Engineer: The target is a MoaD/ThiS family protein, with this sequence: MGQVTFVDETTMGERETGPRLDVAEERLTVRELIRRRMRREEDRRLALKAFTANGLIVLVGDRQVTDLDEEVDLTADTEVTFLRLIPLAGG

The starting minibinder is: MRARRRAYLDRLIVFFRRESERGELTAESLREEAERVLDEFRKNDGADEEDLDFLASIVKRMLKLVER

Here is the predicted structure of the unmutated complex.
């Protein structure tokens, strides 16, 4: 059983705590973490595209992850932070 | 790992976004700000090599966006 807390950063650089999830999995890929954060399939596609294009930075705790297929251990109350370098919706 | 590291990261993000919006972001201006941030973190808050490598890796990704 894992737990993840999502943290967003606004365009002004402020942190805003998002949803906290309890998940059955002990590990999820970065891809799945991004998909779990987004509710709409269109938003999932945009976020995944932004991640691969370096426009979205994802932190797990205090560590940067750079690969969608990298697995993240969720057994230690993990925080996942999304940092947008470019607007996702304005393009 | 560190609340203070997060503050320096936020400074880089805000700089990146602000200068991009103003049309004044260049690889050179980004490198200059990054050097100031890293130097201040090292001197003022005792950043270790992990902290500096973390911020440097973010700067490298920012530079790739600027230089694409």
């Amino acid at each position: 059983m894992g737990q993840v807390t999502f943290v967003d950063e606004t365009t002004m650089g402020e942190r805003e705590t998002g949803p906290r999830l309890d998940v059955a999995e002990e590990r999820l890929t970065v891809r799945e973490l991004i998909r779990r954060r987004m509710r709409r399939e269109e938003d999932r596609r945009l976020a995944l595209k932004a991640f691969t294009a370096n426009g979205l930075i994802v932190l797990v705790g205090d560590r940067q992850v750079t690969d969608l297929d990298e697995e993240v251990d969720l057994t230690a109350d993990t925080e996942v932070t999304f940092l947008r370098l470019i607007p996702l919706a304005g393009g | 790992m560190r609340a203070r590291r997060r503050a320096y990261l936020d400074r880089l993000i805000v700089f990146f976004r602000r200068e991009s919006e103003r049309g004044e972001l260049t690889a050179e201006s980004l490198r200059e700000e990054a050097e100031r941030v890293l130097d201040e973190f090292r001197k003022n808050d005792g950043a270790d090599e992990e902290d500096l490598d973390f911020l440097a890796s973010i700067v490298k990704r920012m530079l790739k966006l600027v230089e694409r």

Analyst: Every structure and outcome here comes from prediction, and none is measured.

Engineer: What does Arg2 to Ser do, in the binder's opening loop?

Analyst: It is expected to enhance affinity, and Ser2 joins the parent sequence. Either residue only grazes target Asp62. Elsewhere, binder Arg6 gains a salt bridge to target Glu9, and binder Ile13 and Arg17 settle against target Thr11 and Met12, while binder Leu9 leaves target Leu83. The benefit may come indirectly, from how the first helix sits.

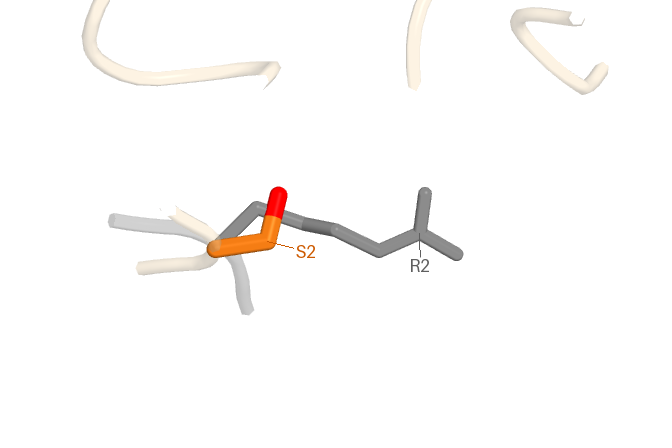
Binder Arg2 to Ser, with the old side chain gray and the new one orange; target residues, blue in close-ups, are too distant to appear. The close-ups each come from a single predicted structure, whose polar contacts are dashed; a bond that most other predictions lack is treated as absent in the text.

Engineer: And Arg6 to Gln, in the first helix?

Analyst: Predicted affinity is far lower. Arg6 pairs with target Glu9 and lies against target Arg15 despite their like charges. The mutant cannot be placed reliably on the target, perhaps because neutral glutamine cannot keep the salt bridge.

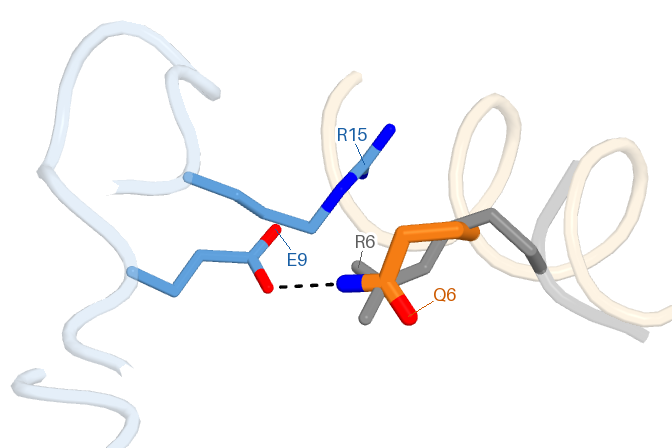
Binder Arg6 to Gln, with target Glu9 and Arg15.

Engineer: What about Arg6 to Tyr together with Phe54 to Asn, in the third helix?

Analyst: The calculation strongly disfavors the pair and finds no dependable binding mode. Tyrosine lacks the charge that pairs with target Glu9, and asparagine lacks the ring that rests on target Leu59, Asp62 and Arg63. Either loss could be responsible.

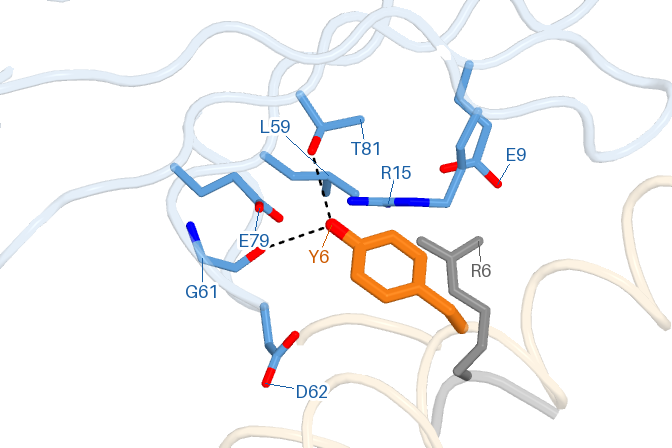
Binder Arg6 to Tyr, with target residues including Glu9, Arg15, Leu59 and Asp62.

Engineer: How does Arg68 to Asn fare, at the binder's C-terminus?

Analyst: Predicted affinity is higher, so Asn68 is carried forward. Neither residue keeps a lasting contact with the target, which leaves the gain unexplained.

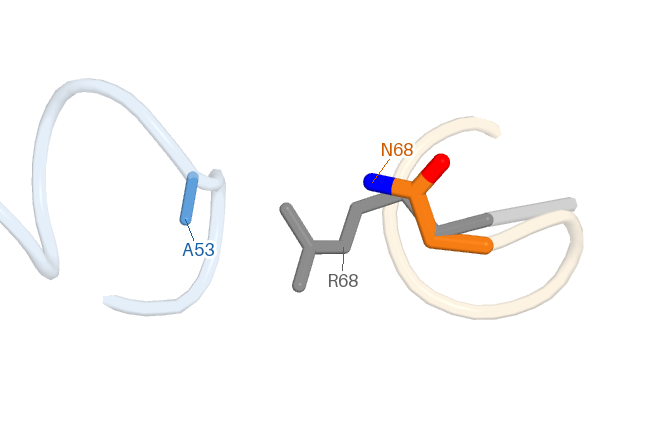
Binder Arg68 to Asn, with target Ala53.

Engineer: What happens with Leu65 to Phe, in the third helix?

Analyst: It is expected to reduce affinity, and leucine stays. Both side chains lie against target Asn54, Gly55, Leu85 and Ile86. Among the changes elsewhere, binder Arg17 trades target Met12 for hydrogen bonds to the backbone of target Arg84 and Leu85, and binder Arg61 loses target Ile57. The larger ring may nudge the rest of the interface.

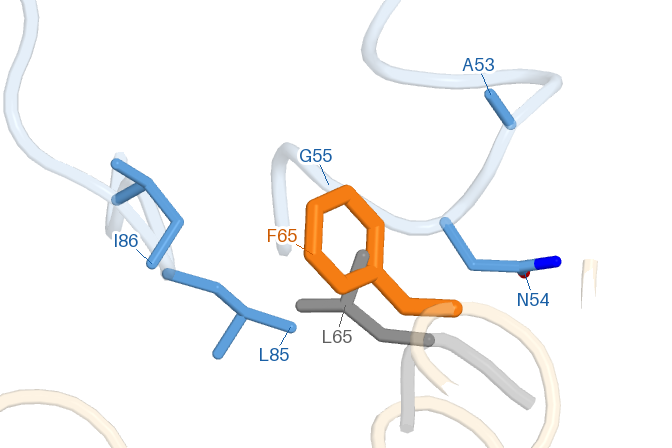
Binder Leu65 to Phe, with target Asn54, Gly55, Leu85 and Ile86.

Engineer: And Arg5 to Ala, in the first helix?

Analyst: This is heavily disfavored. Arg5 forms a salt bridge with target Asp62 and a hydrogen bond to its backbone. Alanine's methyl group can do neither, which probably explains why the mutant's placement becomes uncertain.

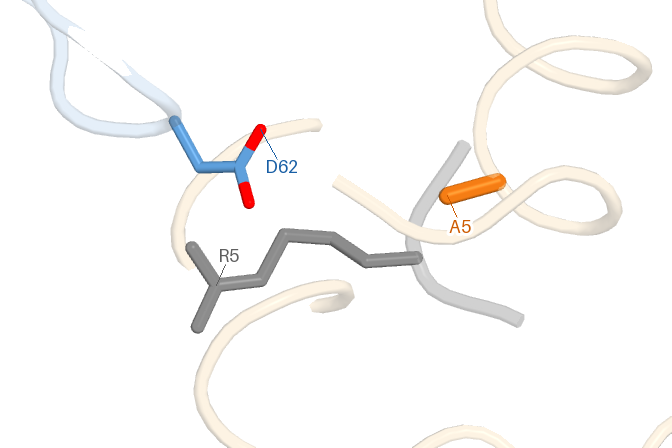
Binder Arg5 to Ala, with target Asp62.

Engineer: What of Asp51 to Glu, in the third helix?

Analyst: Predicted affinity is about the same, and the parent sequence keeps aspartate. The mutation preserves the charge, and neither side chain steadily engages the target. Binder Ile58 loses its packing against target Ile57 and Gln64 at no evident cost.

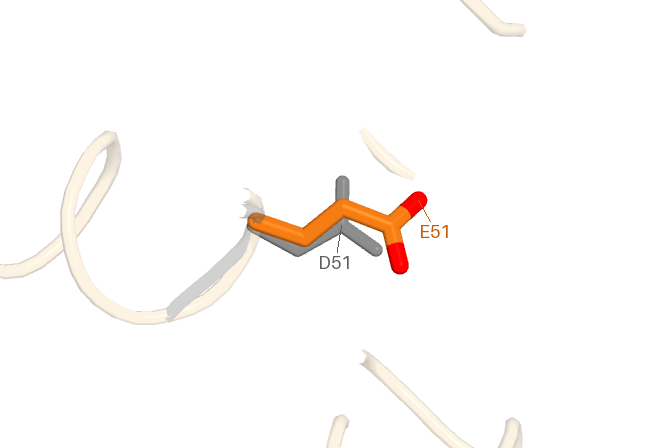
Binder Asp51 to Glu, with no target residue near enough to show.

Engineer: How about Arg61 to Asn, further along that helix?

Analyst: That is expected to reduce affinity sharply. Arg61 hydrogen-bonds to target Asn54 and Gln64 and to the backbone of target Phe51 and Leu56. Asparagine still touches target Asn54 and Ile57 but makes none of those bonds, and losing them all is a plausible cause. Binder contacts with target Thr11 and Met12 also fall away.

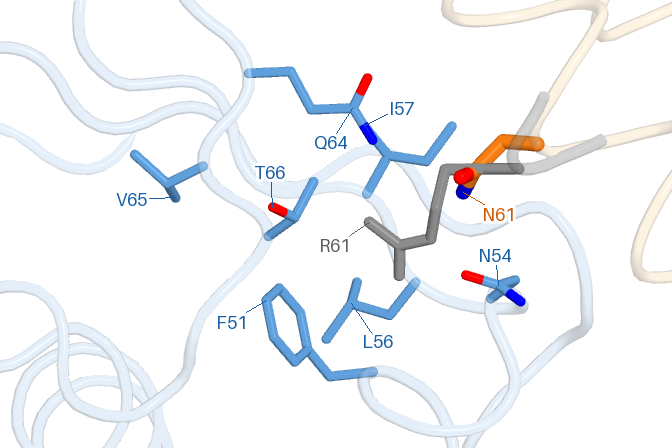
Binder Arg61 to Asn, with target Phe51, Asn54, Leu56, Ile57 and Gln64.

Engineer: And Arg6 to Glu with Ile13 to His, both in the first helix?

Analyst: Predicted affinity is much lower, and no trustworthy complex emerges. Glutamate would put a negative charge near target Glu9, while histidine would bring a polar ring to where isoleucine meets target Thr11 and Leu83. Their effects cannot be separated here.

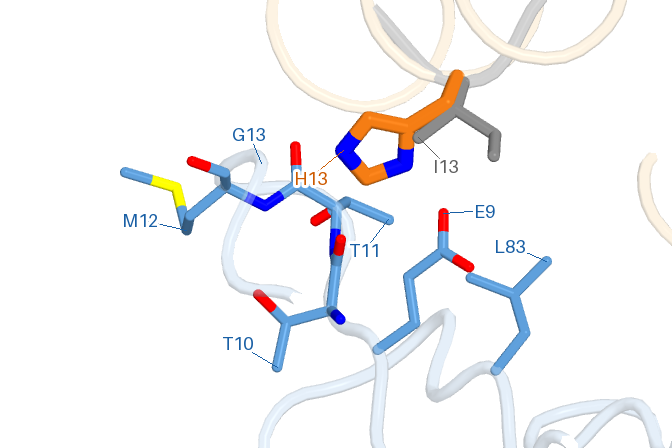
Binder Ile13 to His, overlaid on the earlier design's pose, with target residues including Thr11 and Leu83.

Engineer: What about Phe16 to Met in the first helix, plus Arg61 to Gln?

Analyst: The calculation disfavors this mutant. Binder residue 16 moves from target Leu85 to Leu88. Gln61 keeps contact with target Ile57 but none of arginine's hydrogen bonds. Binder Ile58 gains target Leu59 and a backbone hydrogen bond to target Gln64, while binder Phe54 loses target Leu59 and Arg63. Neither mutation can be blamed alone.

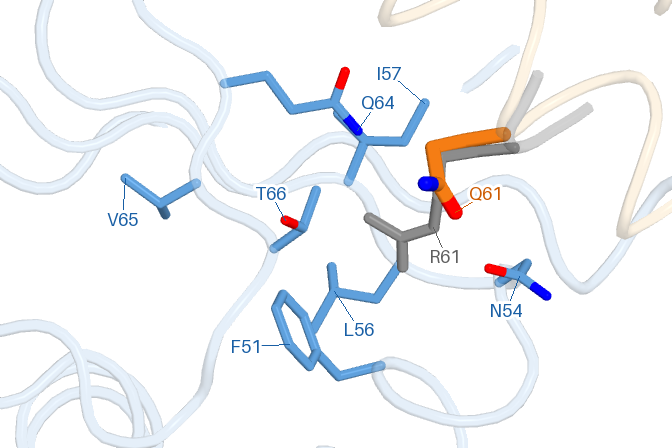
Binder Arg61 to Gln, with target Phe51, Asn54, Leu56, Ile57 and Gln64.

Engineer: What about Arg42 to Lys in the second helix, plus Arg61 to Thr?

Analyst: The pair is expected to enhance affinity greatly, and both enter the parent sequence. Binder residue 42 has no stable target contact before or after. Thr61 gives up most of arginine's hydrogen bonds, yet still packs against target Asn54 and Ile57 and bonds to target Gln64, which also gains a bond from the backbone of binder Ile58 while losing one from that of Ser57. Asparagine and glutamine at 61 both miss Gln64, so a compact side chain that keeps this bond may help, although threonine's share is not isolated.

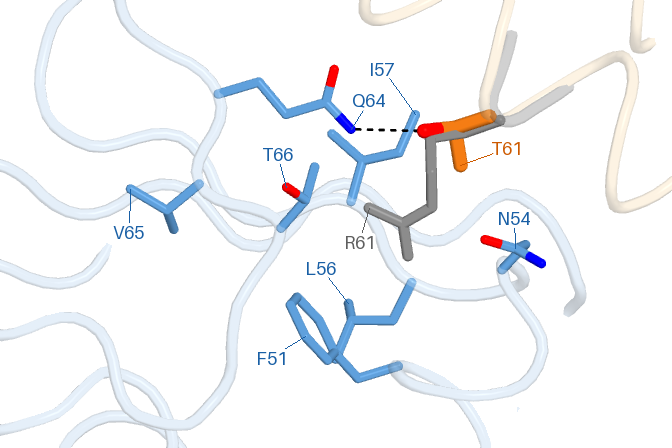
Binder Arg61 to Thr, with target Phe51, Asn54, Leu56, Ile57 and Gln64.

Engineer: How does Leu65 to Phe do in this parent sequence?

Analyst: Predicted affinity is essentially unchanged, so leucine remains. The ring keeps target Asn54, Gly55 and Leu85 and exchanges Ile86 for Pro87. Since the same mutation is disfavored in the earlier background, tolerance for its bulk seems to depend on the rest of the binder.

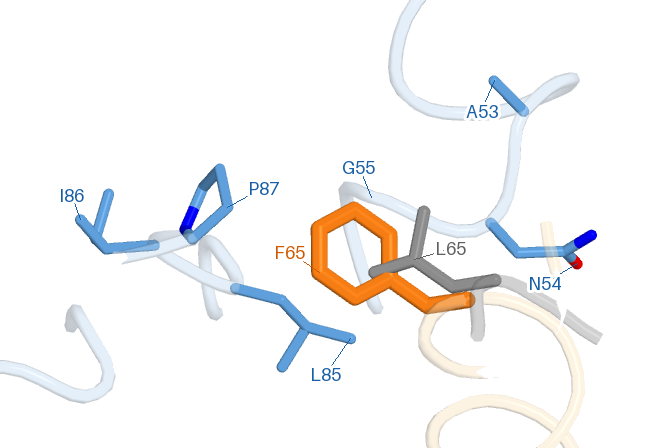
Binder Leu65 to Phe, with target Asn54, Gly55, Leu85, Ile86 and Pro87.

Engineer: And Arg5 to Ala in this background?

Analyst: Again, predicted affinity is far lower. The salt bridge to target Asp62 disappears, the binder shifts, and its Ile13 and Arg17 lose their packing against target Thr11 and Met12. This suggests that Arg5 helps anchor the whole first helix.

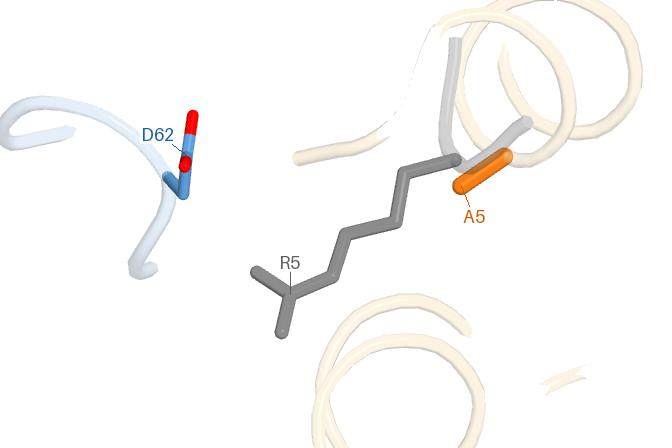
Binder Arg5 to Ala, with target Asp62.

Engineer: What does Lys43 to Ala do, in the second helix?

Analyst: It is strongly disfavored by the calculation. Neither residue has a persistent target contact, so there is no direct explanation. Further away, binder Arg17 loses target Met12, and binder Ile58 loses its backbone bond to target Gln64.

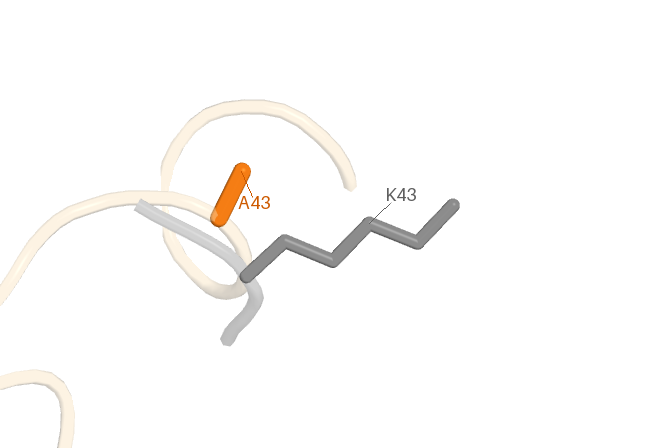
Binder Lys43 to Ala, with no target residue near enough to show.

Engineer: How about Arg6 to Asp?

Analyst: It is expected to reduce affinity greatly. Aspartate loses the bridge to target Glu9 and only brushes target Arg15. Binder Arg17 pairs with Glu9 instead, apparently without making up the loss. Every replacement tried at position 6 removes the positive charge, which points to that charge as the useful feature.

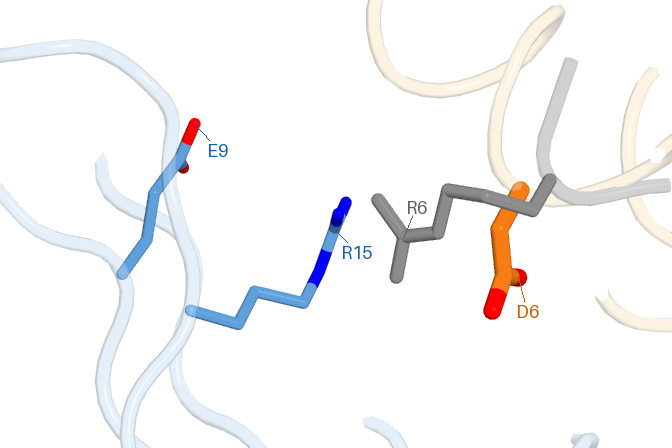
Binder Arg6 to Asp, with target Glu9 and Arg15.

Engineer: And Phe54 to Tyr?

Analyst: Predicted affinity drops steeply, with no convincing docked arrangement. Phe54 sits against target Leu59 and Asp62. Tyrosine adds only a hydroxyl, so the site may lack room for it, or may bury it without a suitable partner.

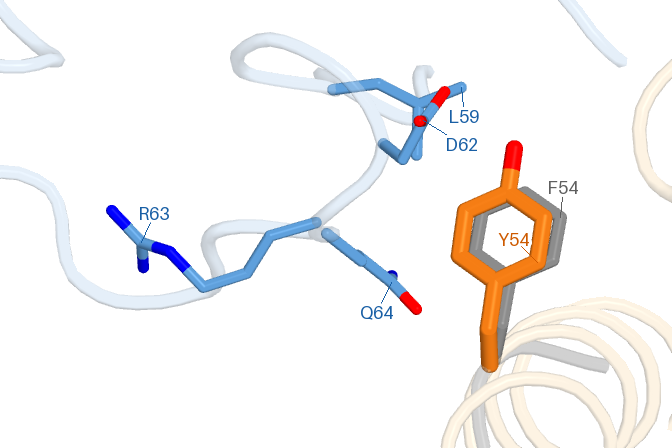
Binder Phe54 to Tyr, with target Leu59, Asp62, Arg63 and Gln64.

Engineer: What happens with Met62 to Gln, in the third helix?

Analyst: The calculation heavily disfavors it and cannot settle where the binder sits. Met62 rests against target Leu85. Glutamine is similar in length, but its polar amide is probably a poor partner for that hydrophobic side chain.

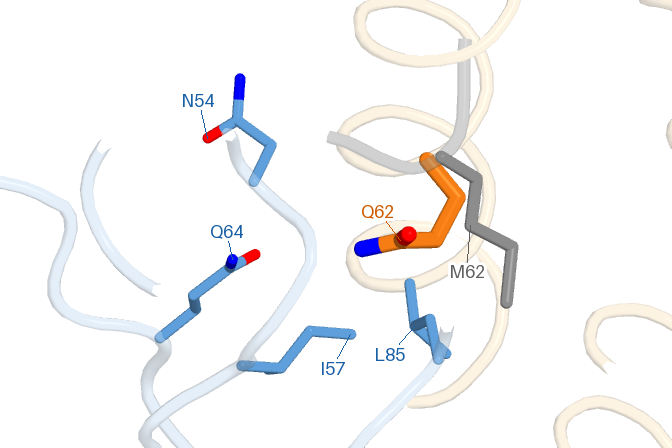
Binder Met62 to Gln, with target Asn54, Ile57, Gln64 and Leu85.

Engineer: And Ile58 to Tyr, one turn earlier?

Analyst: Predicted affinity is much lower, and the binding geometry becomes uncertain. Ile58 bonds to target Gln64 through its backbone. Tyrosine could do so in principle, but its large ring may keep the helix from approaching closely enough.

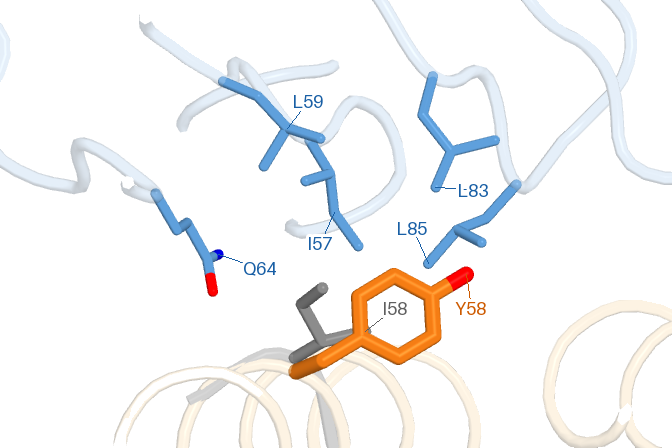
Binder Ile58 to Tyr, overlaid on the earlier design's pose, with target Ile57, Leu59, Gln64, Leu83 and Leu85.

Engineer: Which design comes out best overall?

Analyst: The one combining Arg2 to Ser, Arg42 to Lys, Arg61 to Thr and Arg68 to Asn. Its predicted affinity is far higher than the starting design's, and its interface is modelled with confidence. Its sequence is: MSARRRAYLDRLIVFFRRESERGELTAESLREEAERVLDEFKKNDGADEEDLDFLASIVKTMLKLVEN

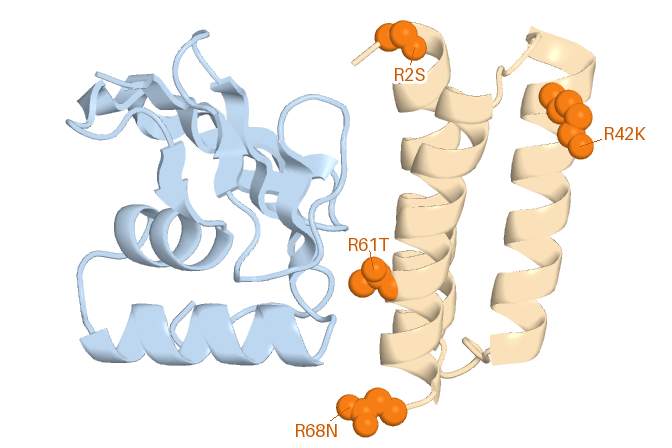
The final complex, with the target pale blue, the binder pale orange and the side chains that differ from the start as orange spheres.

Engineer: So what does this target want from a binder?

Analyst: In the binder's first helix, the predictions favor arginines at 5 and 6, paired with target Asp62 and Glu9. Binder Ile13, Phe16 and Arg17 extend that face across target Thr11, Met12, Leu83 and Leu85, though none is mutated alone.

In the third helix, they favor nonpolar side chains: Phe54 against target Leu59, and Met62 and Leu65 against target Leu85. Target Gln64 takes hydrogen bonds from binder Ser57, the Ile58 backbone and residue 61, where threonine, accompanied by Lys42, does best.

The predictions argue against removing either positive charge at binder positions 5 and 6, adding polarity at 54 or 62, or placing tyrosine at 58 or an amide side chain at 61. Phenylalanine at 65 brings no predicted gain, and Lys43 is worth keeping even without a steady target contact.